Interviewer: The target is the DNA transformation protein from Eubacterium.

Target sequence: MNELDQIKELHDMLNIGLGFEKDLKKVGINTPDELRKVGSKEAFLRLKRGGVQNLNLNKLAALEGAIRNVKKYALDESTREDMEEFYMTYEL

Starting binder: SAEDEIKKLNPDDQKFARAGHKEILDLVAEAKATLEIEPVPLAKVEEIVNQIIAVLLKLFKRFRNNPDGMKVFGALAGLRWALDEYIDKHLQ

The predicted pose of the binder on its target:
């Protein structure tokens, strides 16, 4: 059985704990399927616009890793560069 | 290598880049040392990674309009990504 078939709550996803789940629900992202549909970049922007504090590149990587079902530290190089470029450009 | 790219910059930019390089190397060493603690203080590891990200943002802001500077930025960002791989392997 695919492990993704057993992930029912946001906090069941890799890289996402109860606190991050609360933040995502605060901005209207309530389920793993919703997070996957929204994508990491748009979810990150919604969290910023929603006033969520302490967002950074590590949190952006956590979202992308959760969607891909990989640990945030194990994202491939091209994905890491894409996340870094997005974050650095946005923080300007 | 980072030093090979830094040498191509003007003297003031070299000084700035070398300071960032040293900060990142020191933080990488601190993260590696922190990973040897049992049990691993994961919150401390994440804080060190976040500090590296802050240094990289400073370098990006300085060099975003300087092609040689962006090669330096890329090399130093590689150190951060190499640390991610080290962390992932260590936590398996």

Designer: All structures and binding outcomes here are computed predictions, not measurements.

Interviewer: The first step is F73N, in the binder's helix 4. What happens?

Designer: It is predicted to bind far worse. Binder F73 lies against target E84 and M88, and with asparagine there the binder cannot be placed reliably. A small polar amide probably cannot replace the ring's nonpolar surface. The starting design remains the incumbent.

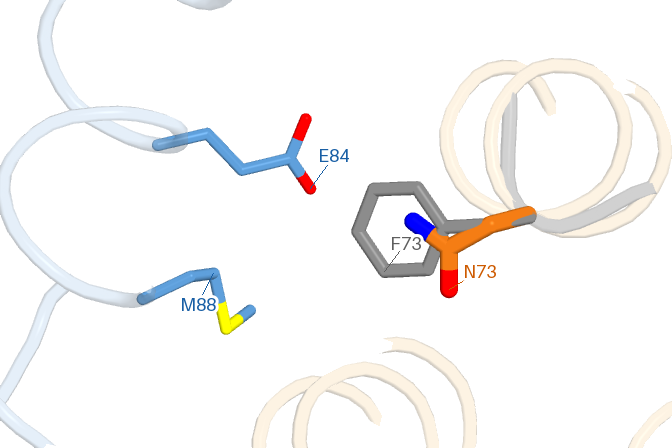
F73N laid onto the earlier pose, with the old side chain in gray, the new one in orange, and target E84 and M88 in blue. These views use one predicted model apiece and draw its polar contacts as dashes; the text follows the consensus of the predictions, so the two can differ.

Interviewer: What about G78D, in the same helix?

Designer: The calculation strongly favors it, and it becomes the incumbent. Glycine has no consistent partner, and the aspartate lands near the like charge of target E77, which hardly explains a gain. But the binder also shifts. Its R80 now hydrogen-bonds to target N58, its W81 meets target A61, and its D84 takes over from its E46 in pairing with target K72. Binder R64 leaves target L92, and binder F73 leaves target E84. The benefit may come from this new seating, or from a helix steadied by replacing glycine.

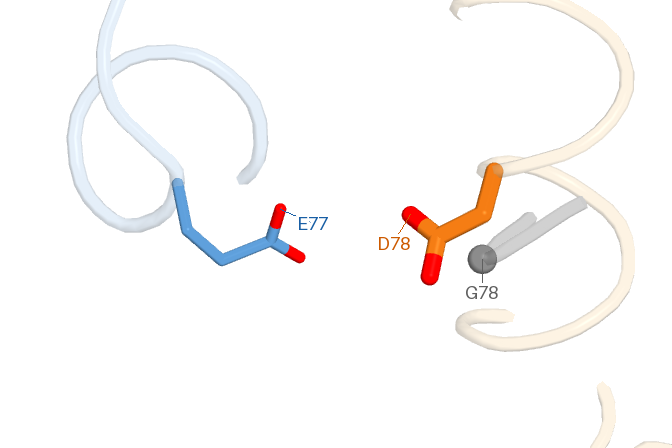
G78D, shown with target E77.

Interviewer: How does V49L+R80N fare, in helices 3 and 4?

Designer: The pair is predicted to bind much more tightly, and both substitutions carry forward. Binder position 49 only grazes target N58 with either side chain. Binder N80 keeps the hydrogen bond to N58 but gives up the arginine's contact with target L57. Elsewhere, binder E46 and D78 form salt bridges with target K59 and R80 respectively, and binder F73 regains target E84. Better charge pairing may explain the gain, though neither substitution can be credited alone.

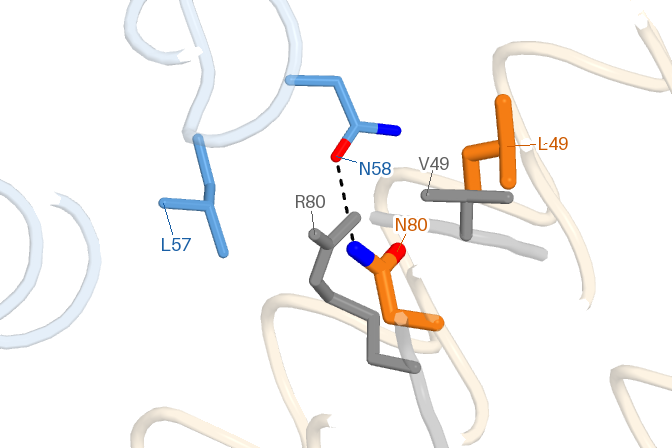
V49L+R80N, shown with target L57 and N58.

Interviewer: And E85I, in helix 4?

Designer: It is strongly disfavored by the calculation. Isoleucine rests against target Y73, as the glutamate does, but neighboring binder D84 loses its contact with that ring. A side chain that branches close to the backbone may fit this spot poorly.

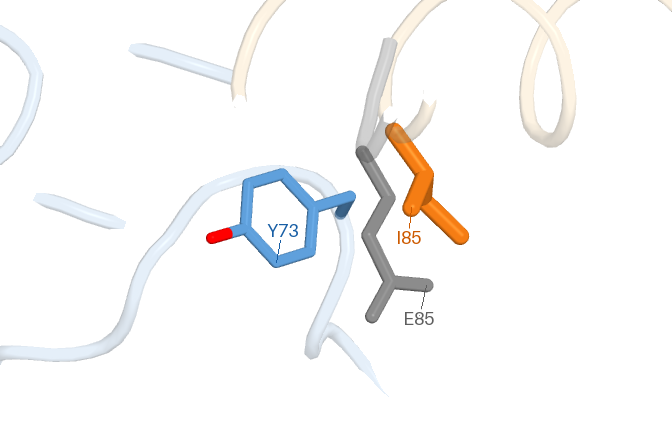
E85I, shown with target Y73.

Interviewer: What does I53M+F73V do, across helices 3 and 4?

Designer: It is predicted to bind far more weakly than the incumbent. Binder I53 nestles against target N56, L57 and Y87, whereas methionine misses Y87. Valine at 73 keeps target M88 but loses E84. Binder N50 gains a hydrogen bond to target N54, but binder D78 loses its salt bridge and sits near the negative target E84. Both sites lose packing, so either could be responsible.

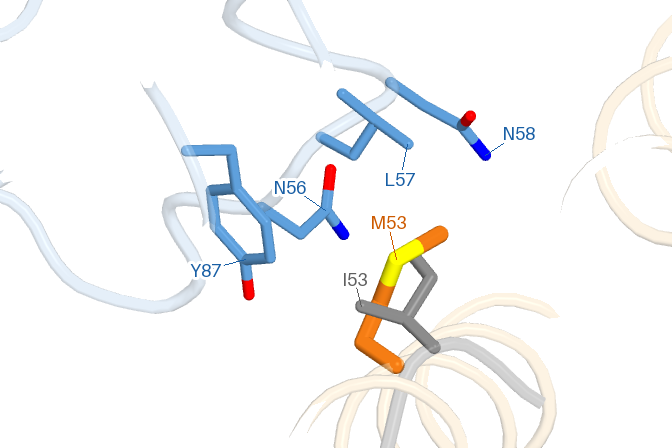
I53M, shown with target N56, L57, N58 and Y87.

Interviewer: And L49P+D84T, on those same helices?

Designer: It is predicted to bind about as well, so the incumbent stays. Proline, like leucine, merely brushes target N58. Threonine still touches target K72, but without the salt bridge or the contact with target Y73. Binder E46 also loses target K59, while binder L57, F60 and K61 pick up contacts at target E91 and L92. These changes may offset one another. Proline usually strains a helix, yet no net cost shows here.

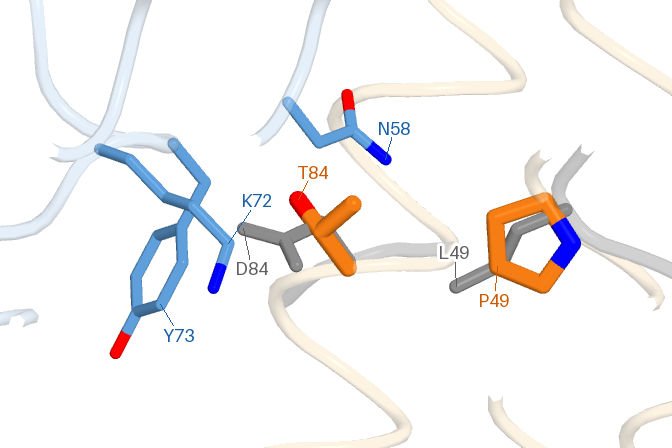
L49P+D84T, shown with target N58, K72 and Y73.

Interviewer: What comes of N80L+D84F, both in helix 4?

Designer: The calculation disfavors it heavily. In the incumbent, binder N80 hydrogen-bonds to target N58, and binder D84 pairs with target K72. Neither nonpolar replacement can make such bonds, and the phenylalanine adds considerable bulk. The variant has no dependable modeled placement, so that explanation is tentative and cannot separate the two.

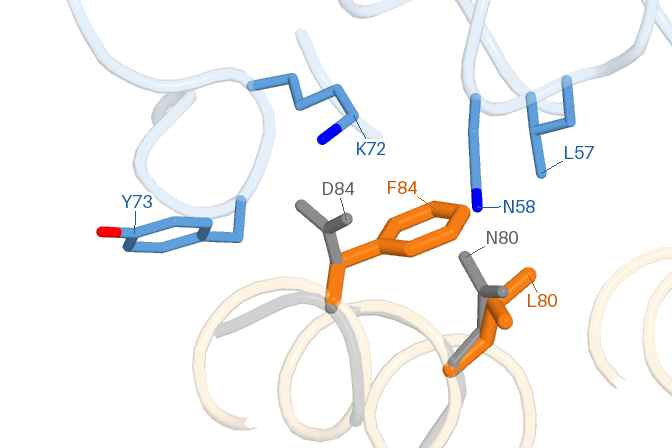
N80L+D84F laid onto the earlier pose, with target L57, N58, K72 and Y73.

Interviewer: How about F60V, in helix 3?

Designer: Predicted binding is much worse. Binder F60 spans target M88 and T89, while valine reaches only M88. The position seems to need a side chain large enough to cover this end of the target helix.

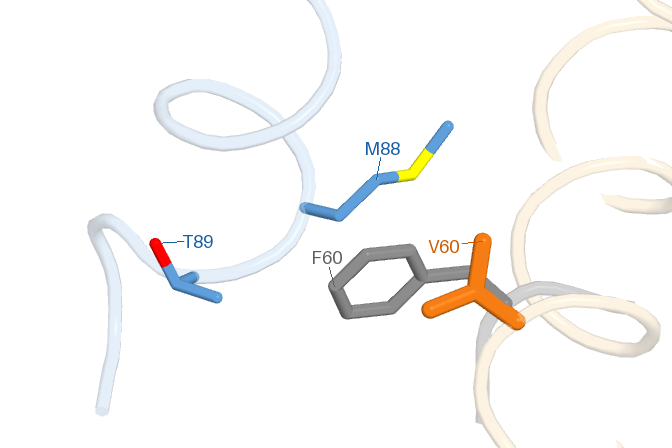
F60V, shown with target M88 and T89.

Interviewer: What happens with E85M, in helix 4?

Designer: The calculation has no real preference, and the incumbent is kept. Methionine lies against target Y73 just as glutamate does, so the charge appears dispensable. Both are flexible and unbranched near the backbone, which may be what sets them apart from isoleucine.

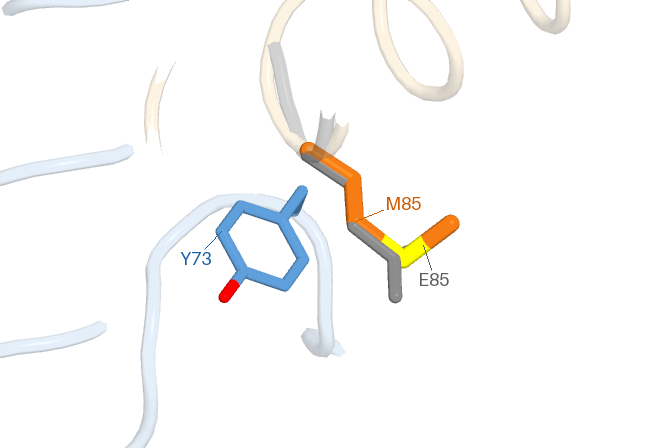
E85M, shown with target Y73.

Interviewer: And W81E, a turn earlier in that helix?

Designer: It is predicted to bind far more weakly. Binder W81 covers target L57, A61 and R80 and hydrogen-bonds to target E84. Glutamate keeps only R80, with which it forms a salt bridge, and binder D84 slips off target Y73 while picking up N58. A charge pair apparently cannot make up for the broad indole ring.

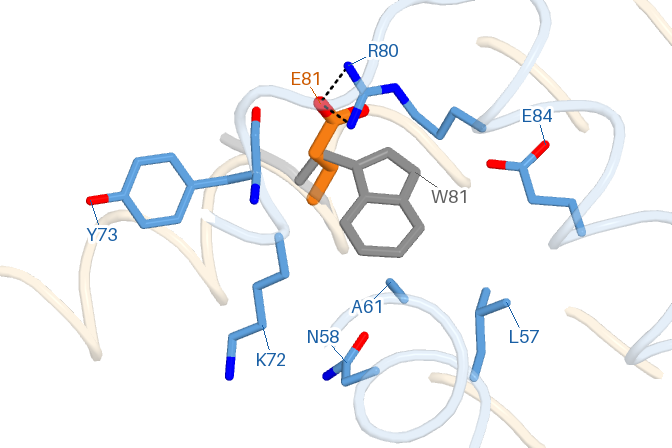
W81E, shown with target L57, N58, A61, K72, Y73, R80 and E84.

Interviewer: What of R64M+F73D, in helices 3 and 4?

Designer: This pair is strongly disfavored by the calculation. Binder R64 only skims target T89 and L92, and methionine skims just L92. Aspartate at 73 has no lasting contact where the ring had target E84 and M88, and E84 may repel it. I suspect position 73, though this step does not isolate it.

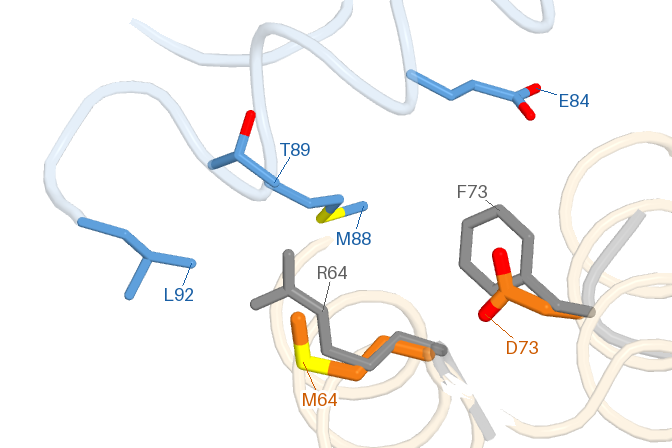
R64M+F73D, shown with target E84, M88, T89 and L92.

Interviewer: How does F73K do?

Designer: It is predicted to bind much worse. Lysine forms a salt bridge with target E84 but gives up the packing against target M88. Complementing the nearby charge seems to be worth less than covering that nonpolar surface, which fits the other replacements at 73 too.

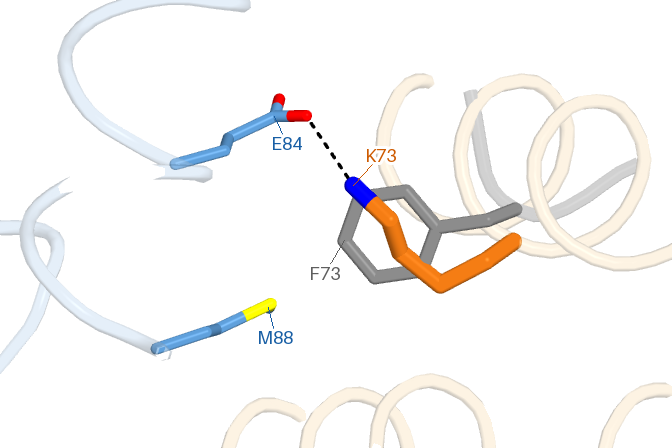
F73K, shown with target E84 and M88.

Interviewer: And W81K?

Designer: That is predicted to bind more weakly, though the drop is smaller than with glutamate. Lysine lies along target Y73 and R80, losing target L57, A61 and the hydrogen bond to E84. Binder D84 also loses target Y73, and several helix 3 contacts rearrange. Lysine's longer hydrocarbon stem may replace a little of the tryptophan's packing.

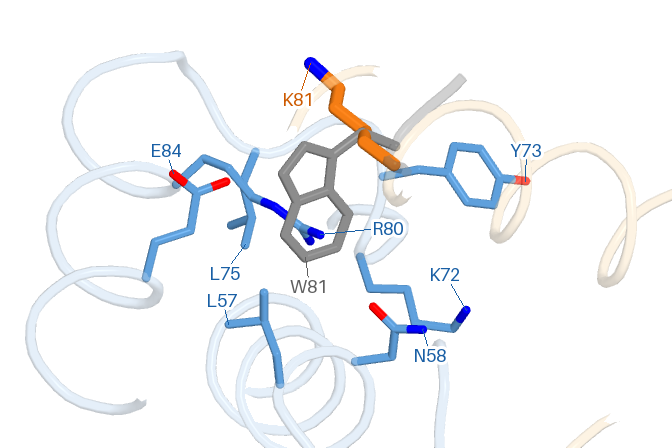
W81K, shown with target L57, N58, K72, Y73, L75, R80 and E84.

Interviewer: What about the helix 4 neighbors D84F+E85M?

Designer: The calculation disfavors them by a wide margin. Phenylalanine meets target N58 and Y73 and leaves K72, while methionine now hardly reaches Y73. Binder N80 loses its hydrogen bond to target N58, and binder W81 loses target L57. Since E85M alone changes little, the likely cause is the new ring crowding its neighbors.

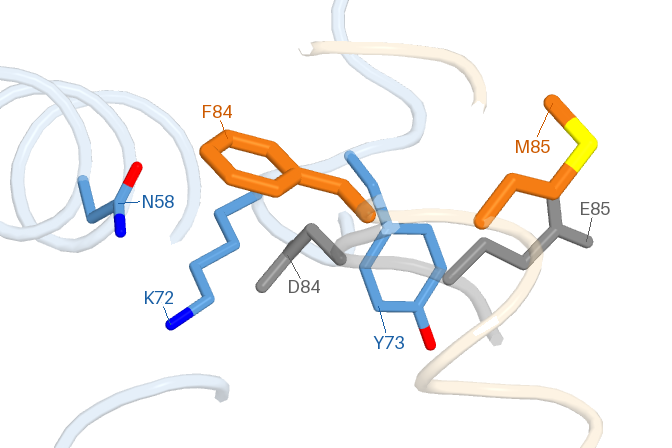
D84F+E85M, shown with target N58, K72 and Y73.

Interviewer: How does L49Y fare, in helix 3?

Designer: It is predicted to bind worse. Where leucine scarcely meets the target, tyrosine presses against target N56 and N58 and hydrogen-bonds to the N58 backbone. However, binder I53 loses target N56, and binder E46 and D78 lose their salt bridges. New contacts, including a salt bridge from binder D88 to target K72, apparently do not repay that disruption.

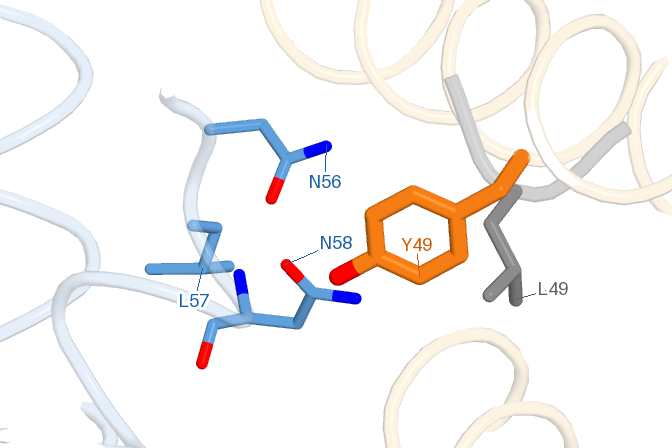
L49Y, shown with target N56, L57 and N58.

Interviewer: And F60Y, further along that helix?

Designer: Predicted binding is essentially unchanged, and the incumbent stays. Tyrosine covers target M88 and T89 as phenylalanine does. The shared ring probably does the work, with the hydroxyl adding little.

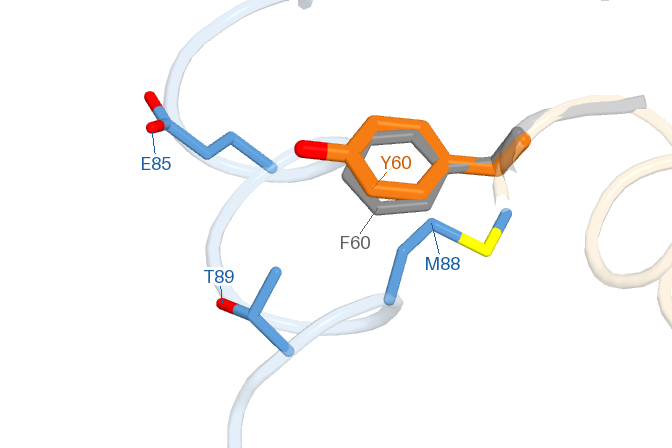
F60Y, shown with target E85, M88 and T89.

Interviewer: What does D84S do, in helix 4?

Designer: It is neither favored nor disfavored by the calculation, so it is not adopted. Serine stays against target Y73 but loses target K72, salt bridge included. Together with the threonine variant, this suggests that compactness matters more here than charge.

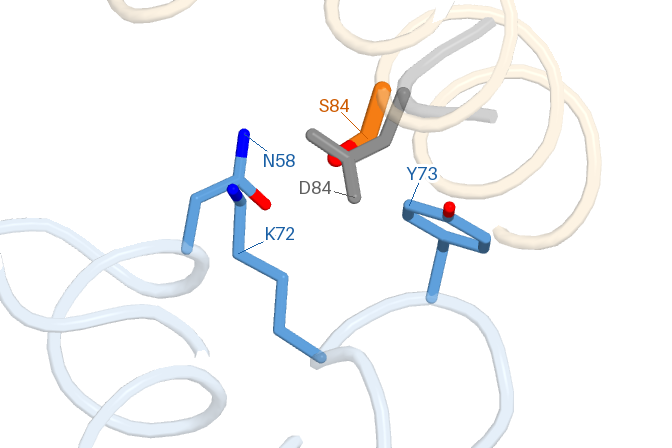
D84S, shown with target N58, K72 and Y73.

Interviewer: Which design comes out best overall?

Designer: The one carrying V49L+G78D+R80N. It is predicted to bind far better than the starting binder, and its interface is modeled with confidence.

Final binder: SAEDEIKKLNPDDQKFARAGHKEILDLVAEAKATLEIEPVPLAKVEEILNQIIAVLLKLFKRFRNNPDGMKVFGALADLNWALDEYIDKHLQ

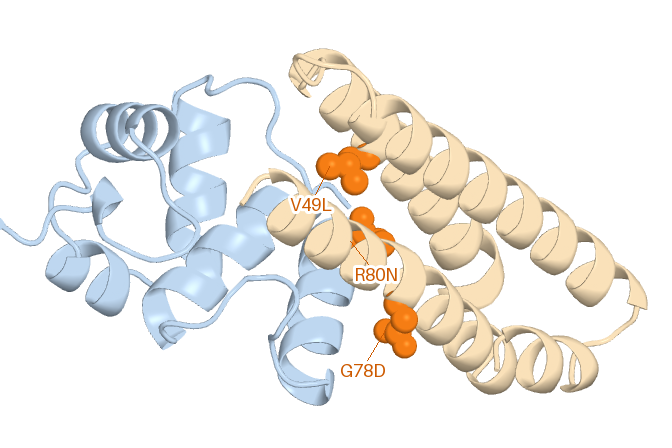
The whole final complex, with the target in pale blue, the binder in pale orange, and the side chains of V49L+G78D+R80N as orange spheres.

Interviewer: So what does this target want from a binder?

Designer: The predictions favor large aromatic side chains at three binder positions: tryptophan at 81 against target L57, A61 and R80; phenylalanine at 73 against target E84 and M88; and phenylalanine or tyrosine at 60 over target M88 and T89. Binder I53 and L57 extend this packing, though their individual contributions are untested.

Around that core, the predictions favor aspartate over glycine at 78, where it ends up paired with target R80, and they favor leucine at 49 together with asparagine at 80, which hydrogen-bonds to target N58. Binder E46 and D88 face target K59 and K71 with complementary charge, and binder N50 hydrogen-bonds to target N56. Position 84 accepts small polar residues, and 85 accepts glutamate or methionine against target Y73.

They disfavor bulky rings at 49 and probably 84, isoleucine at 85, and any exchange tried here of a core aromatic for a small or charged residue, even one that gains a salt bridge.